User: The target is a DUF4326 domain-containing protein from Pedobacter sp. BS3: MLPAAIPVRVQRKRVKGWKIPENTVYVGRGSRWGNPFRVIQYSDKKWAIKTDGSDKCSEILTKHCHAVYDTKQEAVIDAIKCYGFWLLPYSHKEGSMMDFYQSMVVMDDALLSLKGKHLACWCGLDEQCHADLLLKLVNG

The starting minibinder is: SEEELREVAEEIKKAVKEAKGDEEALEKALEKIFEELFRKGLGRIMLPVVKELEKEPPEIRGRIPVIGRVFKRVYKRRRSRRIDRIVDGEEEEQ

Where do they meet?

Advisor: Binder helices 3 and 4 cover a hydrophobic target patch around Met97, Met98, Phe100, Tyr101 and Met104. Helix 4 continues past the target's Leu88 and Phe85 toward its Lys81 and Leu137. All structures and outcomes here are computed predictions rather than laboratory measurements.

User: What does S80F do in the first round?

Advisor: Binder Ser80, in helix 4, rests against target Phe85. Predicted affinity stays about the same. Phenylalanine also reaches target Leu88, but the added contact brings no evident benefit, so serine stays.

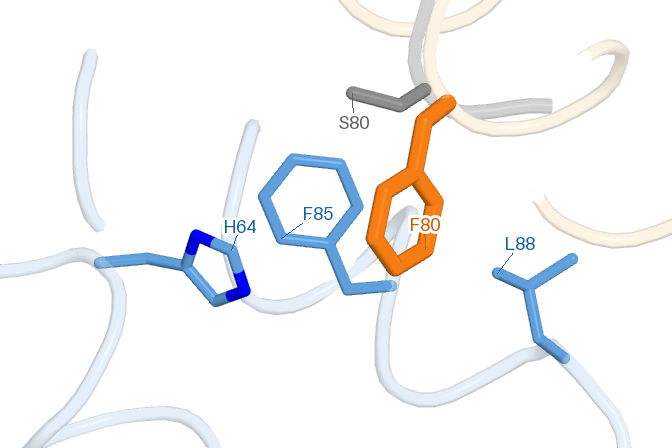
S80F beside target His64, Phe85 and Leu88, with the old side chain gray, the new one orange and target residues blue. These views use one predicted model apiece and draw its polar contacts as dashes; a bond that most other predictions lack is treated as absent in the text.

User: What about K72L, K76P and D84Q together?

Advisor: In helix 4, Lys72 touches target Met97 and Phe100, Lys76 grazes target Leu88, and Asp84 forms a salt bridge with target Lys81. The modelled interface deteriorates, and the set is dropped. Leu72 keeps the same partners, Pro76 meets target Phe100, and binder Tyr75 gains a hydrogen bond to target Asp108. However, binder positions 84 and 88 both lose their bridges to Lys81. That loss, or proline straining the helix, could be responsible.

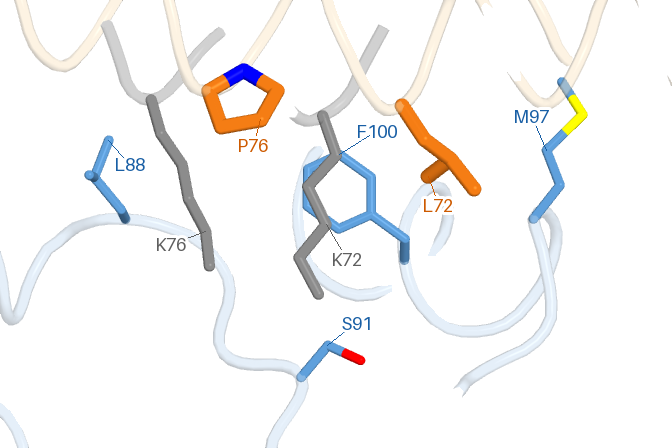
K72L and K76P near target Leu88, Ser91, Met97 and Phe100.

User: And K72D alone?

Advisor: Binder Lys72 lies against target Met97 and Phe100. Predicted binding is essentially unchanged, so lysine remains. Aspartate keeps only Phe100, while binder Met46 and Val50 shift from target Tyr101 to Met97. The positive charge appears dispensable.

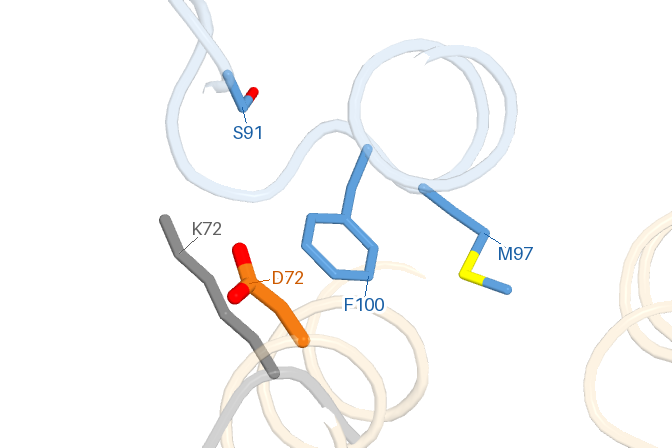
K72D with target Ser91, Met97 and Phe100.

User: How does G68H fare?

Advisor: Gly68, in helix 4, only brushes target Met97 and Tyr101. The substitution is expected to enhance affinity and enters the working design. Histidine contacts target Met97 and Phe100 and hydrogen-bonds to Tyr101, probably filling space that glycine leaves empty while giving the tyrosine a polar partner.

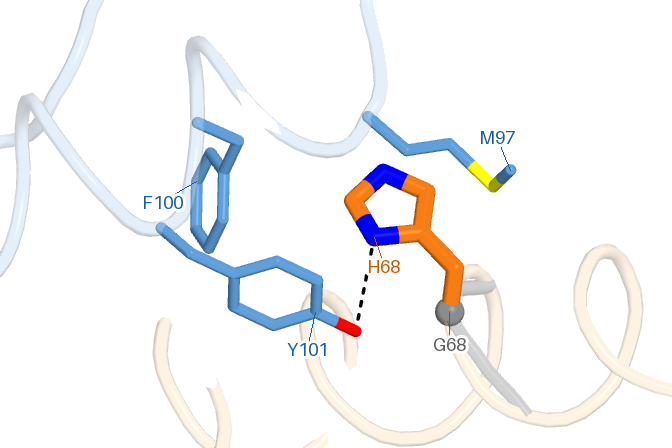
G68H with target Met97, Phe100 and Tyr101.

User: What happens with K72E?

Advisor: Binder Lys72 now touches just target Phe100. The modelled interaction holds steady, and the substitution is not kept. Glutamate touches the same ring, suggesting that this contact relies on the side chain's carbon stem more than its charge.

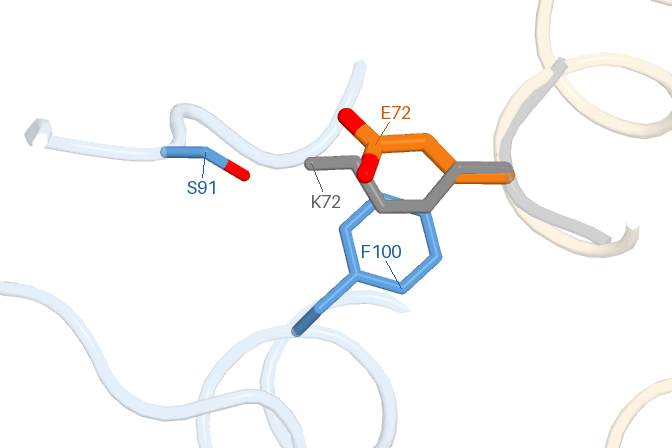
K72E beside target Ser91 and Phe100.

User: And R44N, in helix 3?

Advisor: Binder Arg44 leans on target Val105 and forms a salt bridge with target Asp109. The change is predicted to diminish binding, so arginine stays. Asparagine merely skims target Met104 and Val105, likely lacking both the reach and the charge to engage the acidic edge of this patch.

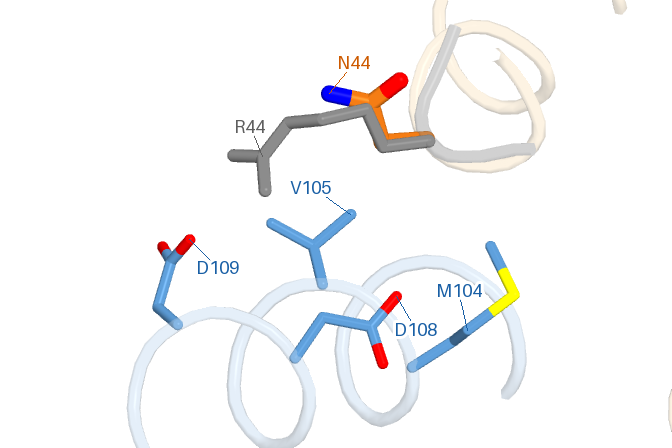
R44N near target Met104, Val105, Asp108 and Asp109.

User: What comes of combining L5R, H68D and K72L?

Advisor: Leu5, in binder helix 1, has no lasting target contact. His68 touches target Met97 and Phe100 and hydrogen-bonds to Tyr101, while binder Lys72 touches Phe100. The modelled interface improves, and all three join the working design. Asp68 sits against target Met97 and Tyr101, retaining the hydrogen bond, Leu72 covers target Met97 and Phe100, and Arg5 stays unengaged. A compact acceptor beside a hydrophobic side chain may suit this patch, though this round cannot separate their effects.

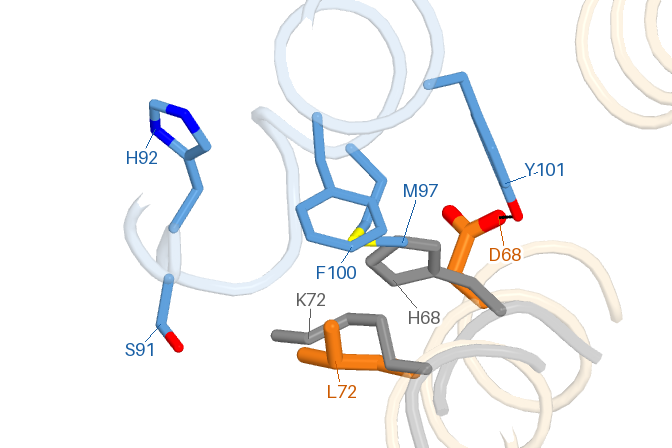
H68D and K72L among target Ser91, His92, Met97, Phe100 and Tyr101.

User: What if D68H puts histidine back?

Advisor: Binder Asp68 contacts target Met97 and Tyr101, hydrogen-bonding to the latter. With histidine, the modelled interaction gets weaker, so aspartate is retained. Histidine keeps those contacts and adds target Phe100, but binder Leu72 loses Met97. The ring may compete with leucine for room. Here, at least, aspartate itself contributes.

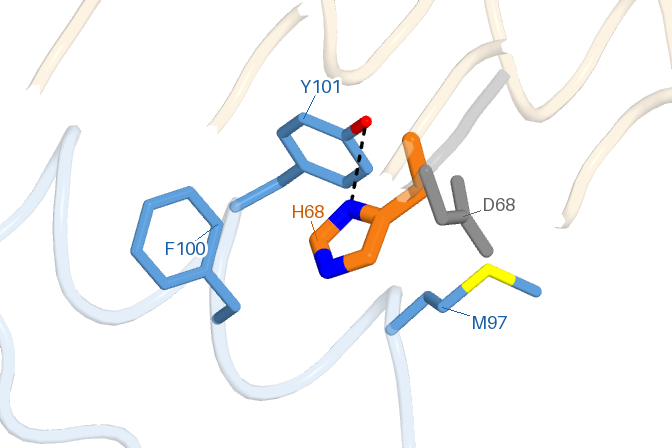
D68H with target Met97, Phe100 and Tyr101.

User: How about P65I, D88Q and E90R?

Advisor: Binder Pro65, in helix 4, and Glu90, in a loop, make no persistent target contact, while helix 4's Asp88 pairs with target Lys81. Expected affinity hardly moves, and none is adopted. No new side chain engages the target steadily. The lost salt bridge seems expendable, perhaps because binder Asp84 still pairs with that lysine.

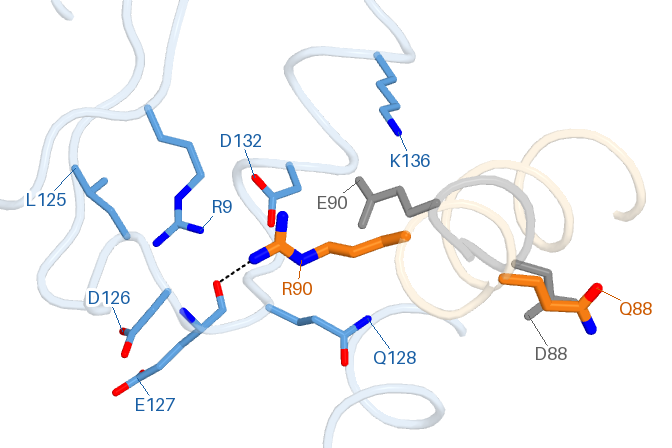
E90R and D88Q with target residues including Arg9, Gln128, Asp132 and Lys136.

User: What do R44L, M46R and L47M do?

Advisor: In helix 3, Arg44 engages target Val105 and Asp109, Met46 touches target Tyr101, and Leu47 nestles against target Met98, Tyr101 and Val105. The modelled interface deteriorates sharply, and the set is discarded. Arg46 takes over the bridge to Asp109, and it and Met47 make backbone hydrogen bonds with Tyr101, which Leu44 scarcely reaches. Binder Asp68 loses Tyr101, and binder Val50 loses Met98. Disrupted hydrophobic packing is a plausible cause, though no single substitution can be blamed.

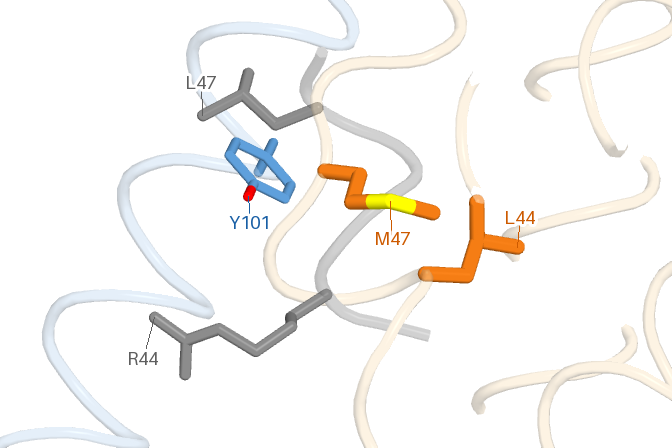
L47M and R44L near target Tyr101, with the old binder overlaid on the new pose.

User: And I83L?

Advisor: Ile83, in helix 4, lies over target Gly84 and Phe85. Predicted binding is much the same, so isoleucine stays. Leucine keeps both contacts and adds target Leu88, suggesting that either hydrophobic shape fits.

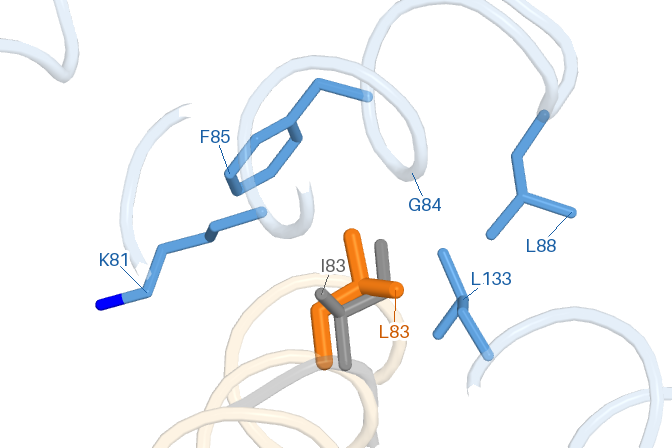
I83L among target Lys81, Gly84, Phe85, Leu88 and Leu133.

User: What follows from F71A?

Advisor: Phe71, in helix 4, sits among target Phe100, Tyr101 and Met104. Alanine is expected to reduce affinity greatly and is rejected. It makes only glancing contact with Tyr101, and binder Val50 loses target Met98. Removing the ring probably leaves a cavity at the heart of the hydrophobic patch.

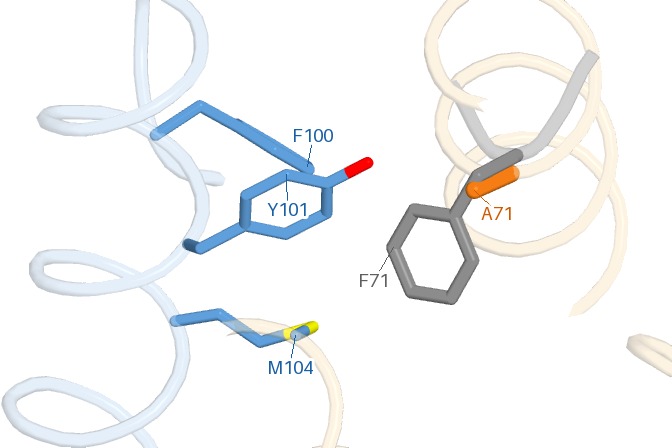
F71A with target Phe100, Tyr101 and Met104.

User: How do D68Q, L72F and Y75S fare together?

Advisor: Binder Asp68 touches target Met97 and hydrogen-bonds to Tyr101, Leu72 covers target Met97 and Phe100, and Tyr75, also in helix 4, meets target Pro89, Phe100 and Met104. The modelled interaction gets much weaker, so the working design stands. Gln68 keeps only Met97, Phe72 contacts target His92 and Phe100, and Ser75 just grazes Met104. Losing the hydrogen bond and the bulk at 75 may both matter, but their effects are entangled.

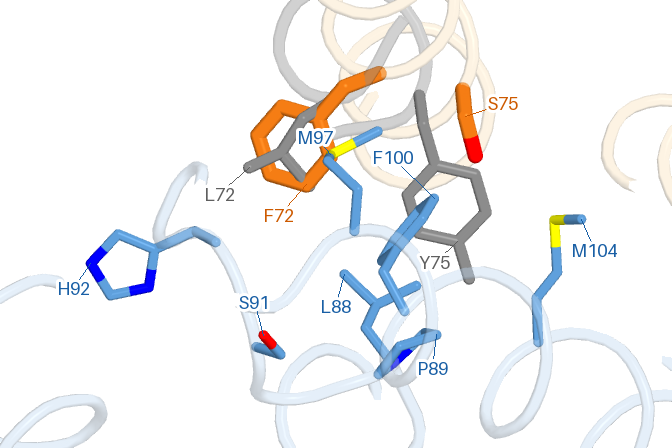
L72F and Y75S with target residues including Pro89, His92, Phe100 and Met104.

User: What about K51A?

Advisor: Lys51, in helix 3, touches target Met98. The modelled interface is neither better nor worse, and lysine is kept. Alanine gives up the contact, which therefore seems peripheral.

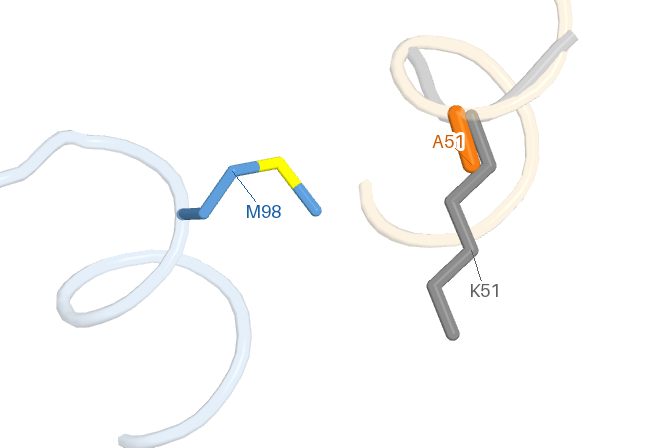
K51A beside target Met98.

User: And R82E?

Advisor: Arg82, in helix 4, rests on target Leu137 and hydrogen-bonds to its backbone. Little change in affinity is predicted, so arginine remains. Glutamate still touches Leu137 without the bond, which may be worth little where water can replace it.

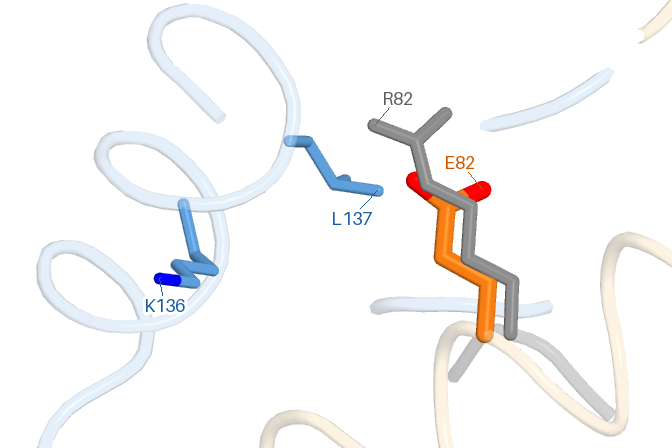
R82E near target Lys136 and Leu137.

User: What does Y75L do?

Advisor: Binder Tyr75 contacts target Pro89, Phe100 and Met104. Leucine is predicted to boost binding and is carried forward. It settles against target Leu88 and Phe100, and binder Arg79 gains a hydrogen bond to the backbone of target Gly84, although binder Phe71 loses Phe100. A smaller but still hydrophobic side chain may let the helix seat more snugly.

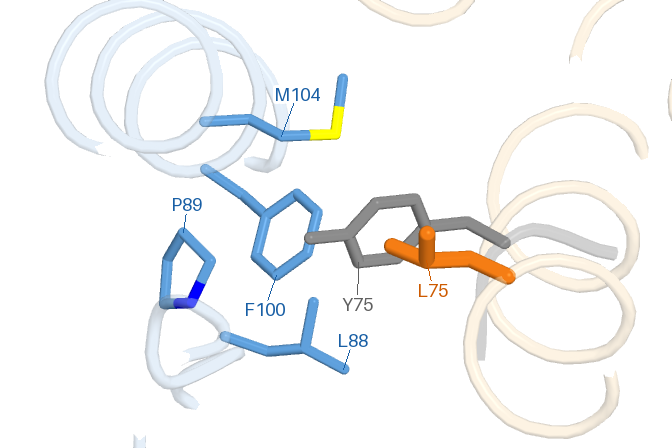
Y75L among target Leu88, Pro89, Phe100 and Met104.

User: Which design comes out best overall?

Advisor: The one carrying L5R, G68D, K72L and Y75L relative to the start. Its predicted binding is far stronger, and its interface is modelled with confidence: SEEERREVAEEIKKAVKEAKGDEEALEKALEKIFEELFRKGLGRIMLPVVKELEKEPPEIRGRIPVIDRVFLRVLKRRRSRRIDRIVDGEEEEQ

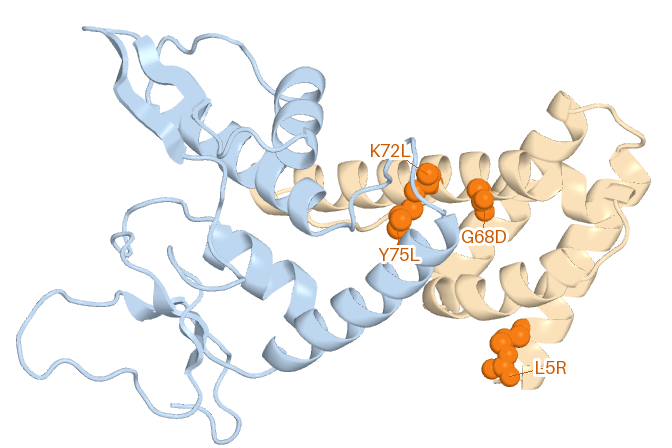
The final complex, with the target pale blue, the binder pale orange and side chains that differ from the start as orange spheres.

User: So what does this target want from a binder?

Advisor: The predictions favor hydrophobic cover over the target's Met97 to Met104 patch, with well-placed polar partners. On the binder, that means a large hydrophobic side chain such as phenylalanine at 71, leucine over tyrosine at 75, aspartate at 68 to hydrogen-bond with target Tyr101, and arginine at 44 to reach target Asp109. Binder Met46, Leu47, Val50 and Leu72 complete the cover, although their individual shares are unresolved. Further along, binder Ile83 and Ile86 supply nonpolar contacts, and Asp84 pairs with target Lys81.

Binder positions 51, 72, 80, 82 and 83 tolerate the single substitutions tried, and extra contacts alone do not ensure a predicted gain. The predictions disfavor alanine at 71 and asparagine at 44. On the less direct evidence of combined substitutions, they also caution against adding charge to helix 3's hydrophobic face, placing proline midway along helix 4, shrinking position 75 to serine, or giving up all pairing with target Lys81.